# Reviewing a nanobody against the Thermus LexA-type domain

A phenylalanine sits in a loop of the target, at a site it shares with helix-borne leucines and several charged side chains. The target is a LexA repressor DNA-binding domain-containing protein from Thermus, possibly just one domain of it, and the binder is a nanobody (VHH).

Target sequence: MTLSFLASLTAKRQETLKAFLVFLAREGRFPTGQELARTMGINPDSVWYRLRALSREGLVSRKGGVYTLTEKGLATVQALGSSVWKDDEEVQKALRLLGYGGAAEDKR

Starting nanobody: QLQLVESGGGLVQAGGSMRLSCAASGSINVIFTGWHRQAPGKQRELVAAINGLDAIYDDSVKGRFTISRDNTKNTVYLQMNSLKVEDTAVYYCARLYRGSGLHQYWGQGTQVTVSS

The two are predicted to dock like this:
């Protein structure tokens, strides 16, 4: 993940990705579109446009009415978390829950 | 398809203790496991979540509830002490797995009823 790719992300895309981490930190799960709209304080119709854009970039996917981060999405939020969002405590809490602040997990 | 099974719920008097279990059939490439609860007429809320090194707790249960895991049994526990009537709810476990992308799975729920 390069600074060039991160710089190419629009403010709206970054804002929407941040909301996924904010929701994860608060709720311990991934959101529906309506829940993401509420987290962001925007109209549900506007959030569908945001999610469509992220899906086209391969950053999010939908399963069973819930939106999750793809592998590319995970790499992107980790990179933003180490740079643009490095001082955002709520984002850092979400990243730790995703395993980016904790090494030597129970993964197999 | 991965299934999560909660167990350990039931009826308990206020001040009592109870331990919930969340066992999974299948993959163990878990990122984190969370316990959530939903009281009648209320929204589902996070109670606690755990990954390998970290646990987080809702403020209303901190100091009373402990989340833990046993990787040899692919099971996550929620130890609930000093139970209050307000803890009455259906408790759900959820797990986030990493495979070909991220997958979030939920159990069916287990009822916890705390009587005064």
């Amino acid at each position: 993940m390069t600074l060039s790719f991160l710089a190419s992300l629009t403010a709206k895309r970054q804002e929407t990705l941040k909301a996924f981490l904010v929701f994860l930190a608060r709720e311990g799960r991934f959101p529906t579109g309506q829940e993401l709209a509420r987290t962001m304080g925007i109209n549900p119709d506007s959030v569908w446009y945001r999610l469509r854009a992220l899906s086209r970039e391969g950053l999010v996917s939908r399963k069973g009415g819930v939106y999750t981060l793809t592998e590319k999405g995970l790499a992107t939020v980790q990179a933003l978390g180490s740079s643009v969002w490095k001082d955002d405590e709520e984002v850092q809490k979400a990243l730790r829950l995703l395993g980016y602040g904790g090494a030597a997990e129970d993964k197999r | 398809q991965l299934q999560l099974v909660e167990s350990g719920g039931g009826l308990v008097q206020a001040g009592g203790s109870m331990r919930l279990s969340c066992a999974a059939s299948g993959s163990i490439n878990v990122i984190f496991t969370g316990w959530h609860r939903q009281a009648p007429g209320k929204q589902r809320e996070l109670v606690a979540a755990i990954n390998g090194l970290d646990a987080i707790y809702d403020d209303s249960v901190k100091g009373r509830f402990t989340i833990s895991r046993d990787n040899t049994k692919n099971t996550v526990y929620l130890q609930m002490n000093s139970l209050k009537v307000e803890d009455t709810a259906v408790y759900y476990c959820a797990r986030l797995y990493r495979g070909s992308g991220l997958h979030q799975y939920w159990g069916q729920g287990t009822q916890v009823t705390v009587s005064s």

All structures and binding effects described here are predicted by computation, and none has been measured in a laboratory. Residues are numbered sequentially along each chain, not by an antibody scheme. Each candidate changes the best nanobody so far, called the reference, and is compared with it.

## 1. p.Leu102Gln

Leu102, in the binder's CDR3, rests against the loop phenylalanine, target Phe30, along with target Leu69 and Leu74. With glutamine there, the candidate comes out behind in the prediction.

No reliable pose emerges, so the new contacts are unknown. A polar amide is probably a poor partner for this hydrophobic patch. The starting design remains the reference.

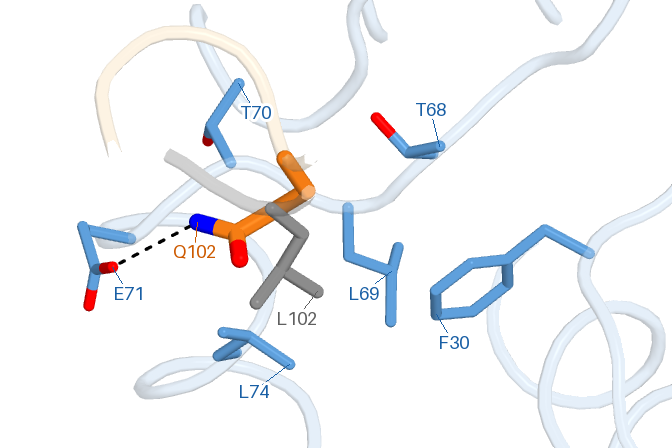
Binder p.Leu102Gln, with the old side chain in gray, the new one in orange and target residues, including Phe30, Leu69 and Leu74, in blue. Throughout, dashed lines are the polar contacts of just the one model drawn; the text follows the consensus of the predictions, so the two can differ.

## 2. p.Ile56Met/p.Leu102Val

Binder Ile56, in CDR2, lies against target Lys93 and Leu97, while binder Leu102 covers target Phe30, Leu69 and Leu74. Together the two changes leave the prediction about level, and neither is kept.

Met56 touches the same partners as isoleucine. The shorter Val102 packs only against target Phe30 but makes a backbone hydrogen bond with target Leu69, and binder Gln104 loses its packing against target Arg29. Both positions seem to tolerate other hydrophobic side chains, although one change could be masking the other.

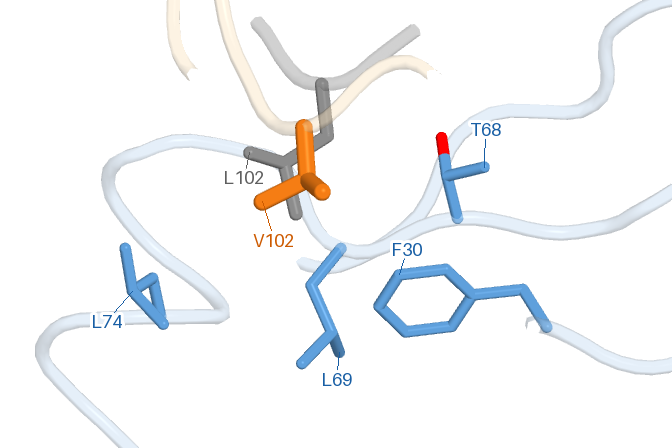
Binder p.Leu102Val beside target Phe30, Thr68, Leu69 and Leu74.

## 3. p.Ile31Tyr

In CDR1, binder Ile31 contacts target Leu98. Tyrosine puts the candidate behind in the prediction, so isoleucine stays.

Tyr31 still meets Leu98, and the backbone of binder Gly101 and Leu102 gains hydrogen bonds to target Glu71 and Leu69, respectively. However, packing is lost between binder Leu53 and target Ala103, and between binder Arg98 and target Glu71. The larger ring may disturb the surrounding fit without finding another partner of its own.

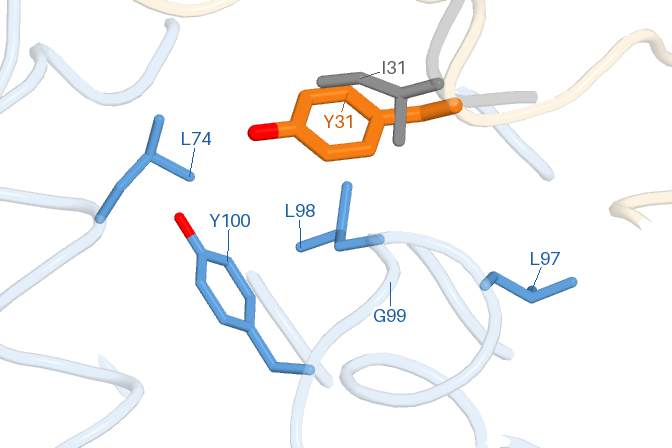
Binder p.Ile31Tyr near target Leu97, Leu98 and Tyr100.

## 4. p.Asn29Glu

Binder Asn29, also in CDR1, only grazes Lys107 and Arg108 at the target's C terminus. The predicted result is essentially a tie, and the reference stands.

Glu29 finds no lasting partner despite the positive charges nearby, perhaps because the chain end is too mobile to hold a salt bridge. Binder Leu53, Arg98 and Leu102 stop packing against target Ala103, Glu71 and Leu69, respectively, at no evident cost. The first two losses also occur in candidate 3, so they are unlikely to explain that setback alone.

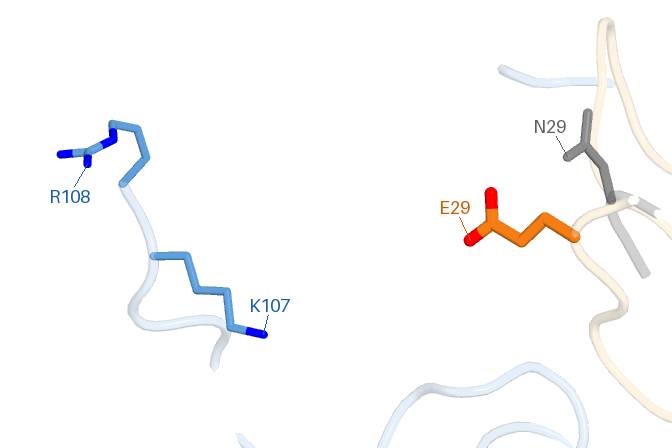
Binder p.Asn29Glu with target Lys107 and Arg108.

## 5. p.Phe32Pro

The ring of binder Phe32, in CDR1, sits among target Leu24, Gly28 and Leu97. This candidate falls far behind in the prediction and is dropped.

Its placement on the target is uncertain. Proline removes a broad hydrophobic surface that bridges two parts of the target, and it also restricts the backbone. Either effect could account for the loss.

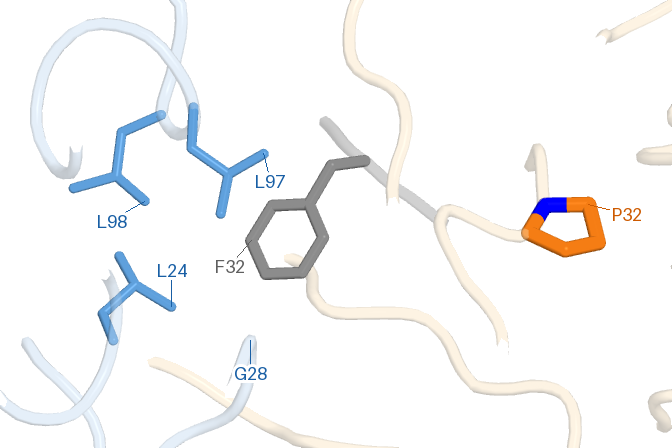
Binder p.Phe32Pro laid onto the earlier design's pose, with target Leu24, Gly28, Leu97 and Leu98.

## 6. p.Ile56Phe

Binder Ile56 touches Lys93 and Leu97 along a target helix. With phenylalanine in its place, the candidate comes out ahead in the prediction and becomes the reference.

Phe56 keeps both partners and adds target Arg96. The ring plausibly covers more of the leucine and the hydrocarbon stems of the two basic residues than isoleucine or methionine can. In CDR3, the backbone of binder Leu102 also gains hydrogen bonds with target Thr68 and Leu69, which may contribute.

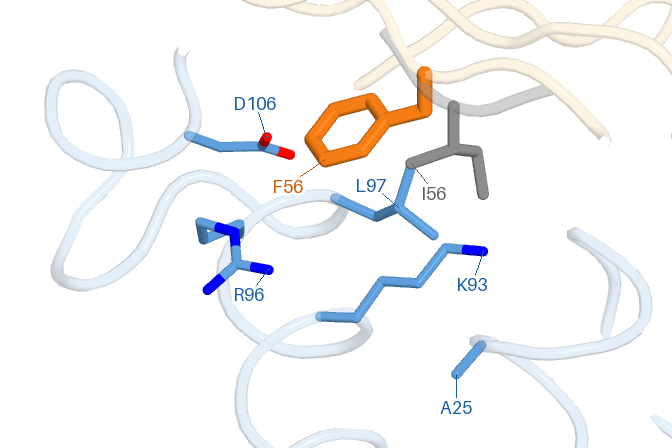
Binder p.Ile56Phe alongside target Lys93, Arg96 and Leu97.

## 7. p.Ala55Glu

Binder Ala55, in CDR2, has no persistent contact with the target. Glutamate moves the prediction neither ahead nor behind to any real degree, and is not carried forward.

Glu55 likewise engages nothing. It probably faces solvent, where a charge is easily accommodated but adds little.

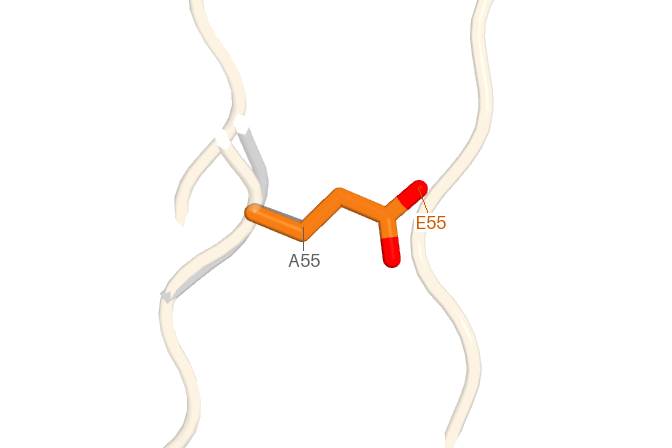
Binder p.Ala55Glu, with no target residue close enough to draw.

## 8. p.Arg98Pro

In the reference, Arg98 of the binder's CDR3 lies against target Glu71 and Leu74, forms a salt bridge with that glutamate and hydrogen-bonds to target Tyr100. The prediction places the proline candidate far behind, and arginine is retained.

The modelled complex is too uncertain to read for contacts. Proline can supply neither the charge nor the reach of arginine, and it may also bend CDR3 away from a useful shape.

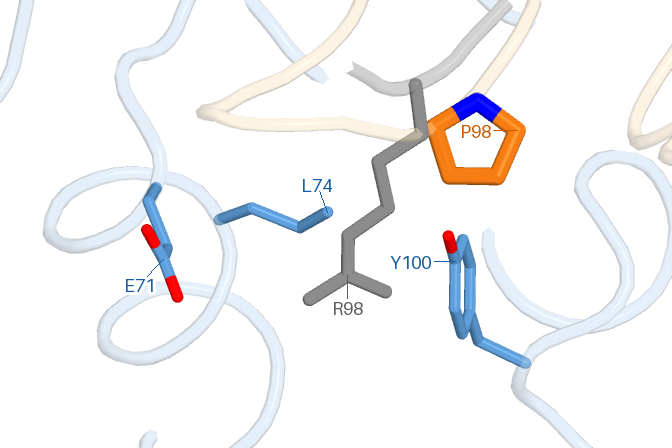
Binder p.Arg98Pro with target Glu71, Leu74 and Tyr100.

## 9. p.His103Ile

Binder His103, in CDR3, leans on target Lys63 and hydrogen-bonds to it. The candidate runs about even in the prediction, leaving the reference unchanged.

Ile103 only brushes the lysine, which instead bonds to the backbone of binder Ser100. Binder Arg98 also loses its packing against target Leu74. The new hydrogen bond may compensate for the old one, or the histidine contact may simply be worth little.

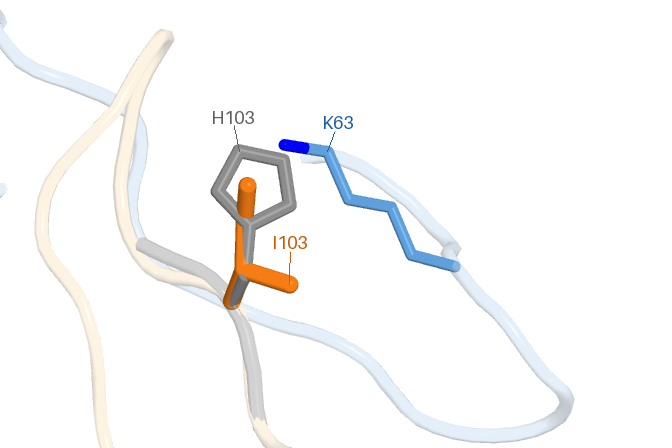
Binder p.His103Ile next to target Lys63.

## 10. p.Ile31Tyr

Binder Ile31, whose partner is target Leu98, again becomes tyrosine, now in a nanobody carrying Phe56. The candidate lands behind in the prediction and is set aside.

Tyr31 keeps its partner, while binder Leu102 gains packing against target Leu98 and binder Gln104 against target Phe30. In exchange, binder Phe56 and Arg98 no longer pack against target Arg96 and Glu71, respectively, and binder Leu102 loses its bond to target Thr68. The same result in two backgrounds suggests that a compact aliphatic side chain fits here better than a large aromatic one.

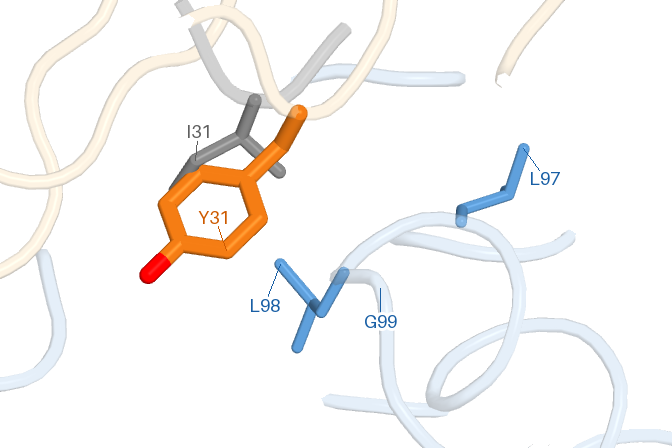
Binder p.Ile31Tyr beside target Leu97, Leu98 and Gly99.

## 11. p.Asp54Glu

Binder Asp54, in CDR2, makes only glancing contact with target Ala103 and Asp106. Glutamate brings the candidate out ahead in the prediction, and it joins Phe56 in the reference.

Glu54 forms a salt bridge with target Arg96. The charge is unchanged, so the likely explanation is reach: an extra methylene lets the carboxylate meet the arginine. CDR2 now addresses that target residue through both charge pairing and aromatic packing.

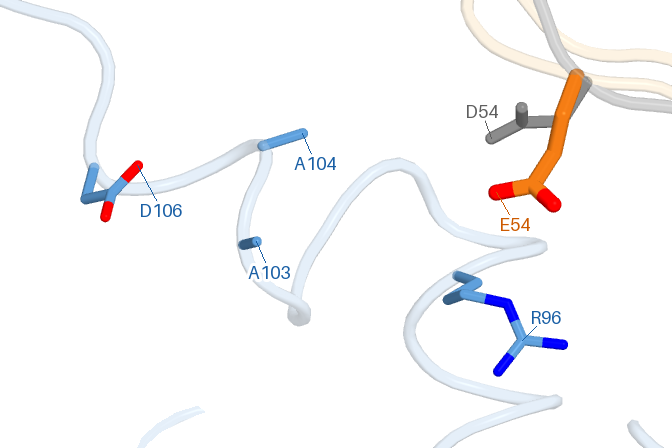
Binder p.Asp54Glu among target Arg96, Ala103, Ala104 and Asp106.

## 12. p.Gly101Ile/p.His103Thr

In CDR3, binder Gly101 skims target Leu69, Thr70 and Glu71, while binder His103 packs against and hydrogen-bonds to target Lys63. The pair comes out far ahead in the prediction, and both changes enter the reference.

Ile101 lies across target Lys63, Thr68 and Thr70, and Thr103 preserves both kinds of contact with the lysine. Binder Ser100 gains a backbone-to-backbone hydrogen bond with target Glu71, while binder Gln104 loses its bond to the backbone of target Phe30.

Isoleucine plausibly fills space that glycine leaves empty. Both new residues are also beta-branched, which may favor an extended backbone alongside the target's strand. Neither change is tested alone, so the credit belongs to the pair.

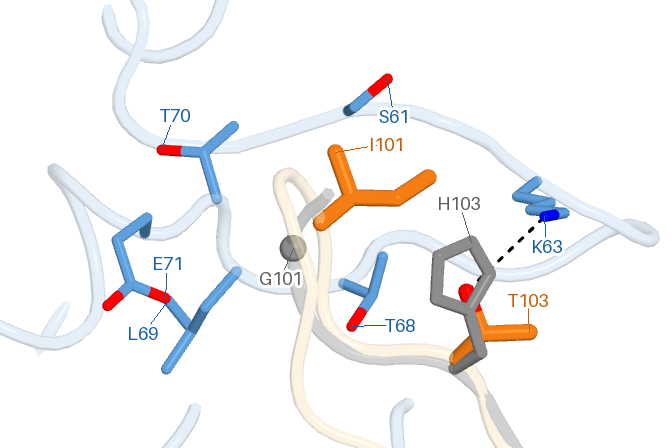
Binder p.Gly101Ile/p.His103Thr with target Lys63, Thr68, Leu69, Thr70 and Glu71.

## 13. p.Phe32Ser

Serine replaces binder Phe32, which spans target Leu24, Gly28 and Leu97. In the prediction this candidate trails far behind, and the reference holds.

Ser32 hydrogen-bonds to the backbone of target Leu97 but retains none of the ring's packing. Binder Asn51 loses its own bond to that backbone, and binder Leu53 parts from target Gly99, although binder His36 gains a bond to the backbone of target Gly28. The new polar contacts apparently cannot replace the buried hydrophobic surface.

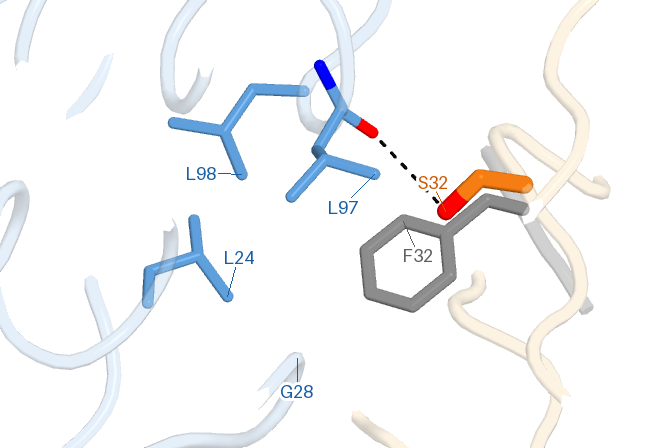
Binder p.Phe32Ser amid target Leu24, Gly28, Leu97 and Leu98.

## 14. p.Phe32Trp

Here tryptophan takes the place of binder Phe32 among target Leu24, Gly28 and Leu97. The result is far behind the reference in the prediction, so phenylalanine stays.

Of those partners, Trp32 keeps only Gly28, and binder Leu53 again loses target Gly99. The indole is probably too bulky to seat between the leucines. Together with proline and serine, it suggests that this position depends on size and shape as well as hydrophobicity.

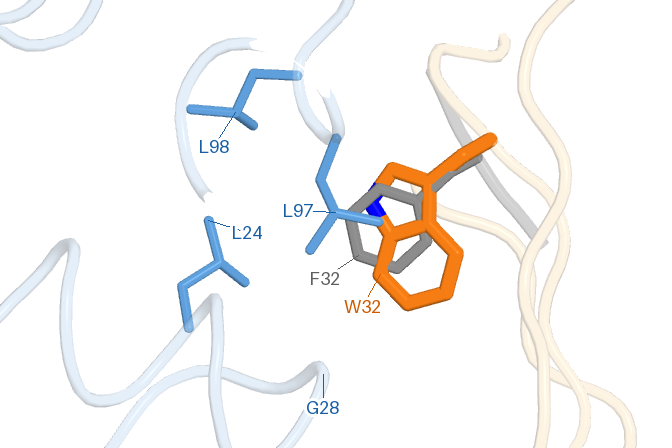
Binder p.Phe32Trp with target Leu24, Gly28, Leu97 and Leu98.

## 15. p.Gly52Ser

Binder Gly52 lies in CDR2 with no regular partner on the target. The prediction shows little difference with serine, and the change is not adopted.

Ser52 makes no sustained contact either. The loop appears to have room for a small side chain without benefiting from it.

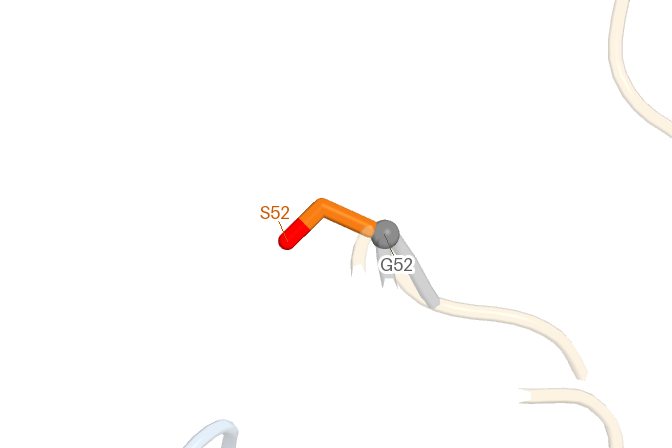
Binder p.Gly52Ser, with no target residue near enough to show.

## 16. p.Tyr105Arg

Binder Tyr105, at the end of CDR3, has only marginal contact with target Lys63. Arginine sends the candidate far behind in the prediction and is discarded.

Arg105 has no stable target contact, the nanobody shifts on the target, and binder His36 loses its hydrogen bond to the backbone of target Glu27. The tyrosine's own contacts do not explain so large an effect. It may support the shape of CDR3 from within the nanobody.

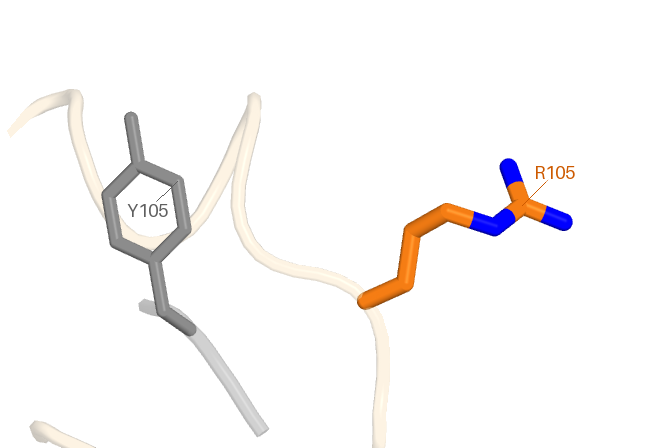
Binder p.Tyr105Arg, with the old binder laid onto the new pose and no target residue close enough to draw.

## 17. p.Ile31Gln/p.Phe32Trp

Binder Ile31 contacts target Leu98, and its neighbor Phe32 contacts target Leu24, Gly28 and Leu97. Changing both leaves the candidate far behind in the prediction, and neither change is kept.

Gln31 gives up the leucine and merely brushes target Asp106, while Trp32 reaches target Gly28 and Leu97 but misses Leu24. Binder His36 gains a bond to the backbone of target Gly28, and binder Leu53 loses target Gly99. Tryptophan alone already produces a large predicted loss, so the glutamine's share is unclear.

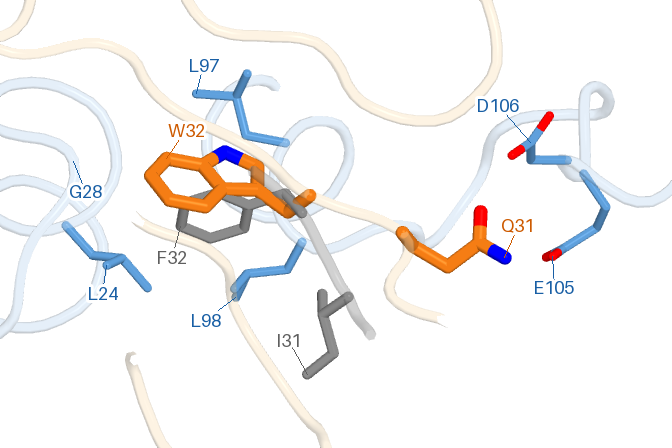
Binder p.Ile31Gln/p.Phe32Trp with target Leu24, Gly28, Leu97, Leu98 and Asp106.

## The resulting design

The best design is candidate 12, which carries p.Asp54Glu/p.Ile56Phe/p.Gly101Ile/p.His103Thr. It comes out far ahead of the starting nanobody in the prediction, with a confidently modelled interface.

Final nanobody: QLQLVESGGGLVQAGGSMRLSCAASGSINVIFTGWHRQAPGKQRELVAAINGLEAFYDDSVKGRFTISRDNTKNTVYLQMNSLKVEDTAVYYCARLYRGSILTQYWGQGTQVTVSS

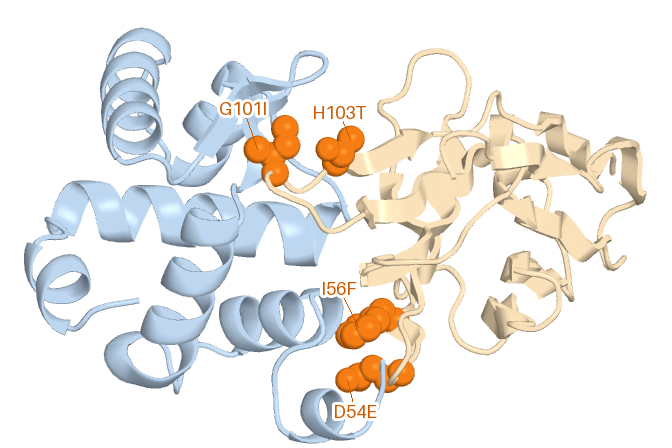
The final complex, with the target in pale blue, the binder in pale orange and the side chains that differ from the start as orange spheres.

## What this target wants from a binder

The predictions favor well-fitted hydrophobic side chains on two patches. Target Leu24, Gly28 and Leu97 suit phenylalanine at binder position 32, with Ile31 beside it on target Leu98. Target Phe30, Leu69 and Leu74 suit an aliphatic residue such as binder Leu102, with binder Leu96 also touching the ring.

Around these patches, the predictions favor an aromatic ring at binder position 56 and an acid at 54 long enough to reach target Arg96. They also favor binder Ile101 and Thr103 together near target Lys63, with the CDR3 backbone bonded to target Thr68, Leu69 and Glu71. Binder His36, Leu46, Gln104 and Trp106 meet target Glu27 through Arg29, and binder Asn51 bonds to the backbone of target Arg96 and Leu97, but these positions are untested.

On the binder, the predictions argue against proline, serine or tryptophan at 32, tyrosine at 31 and glutamine at 102. They also disfavor proline at 98 and arginine at 105, although neither Arg98 nor Tyr105 is among the final design's steady contacts. The changes tried at 29, 52 and 55 find no lasting partner and offer no predicted gain.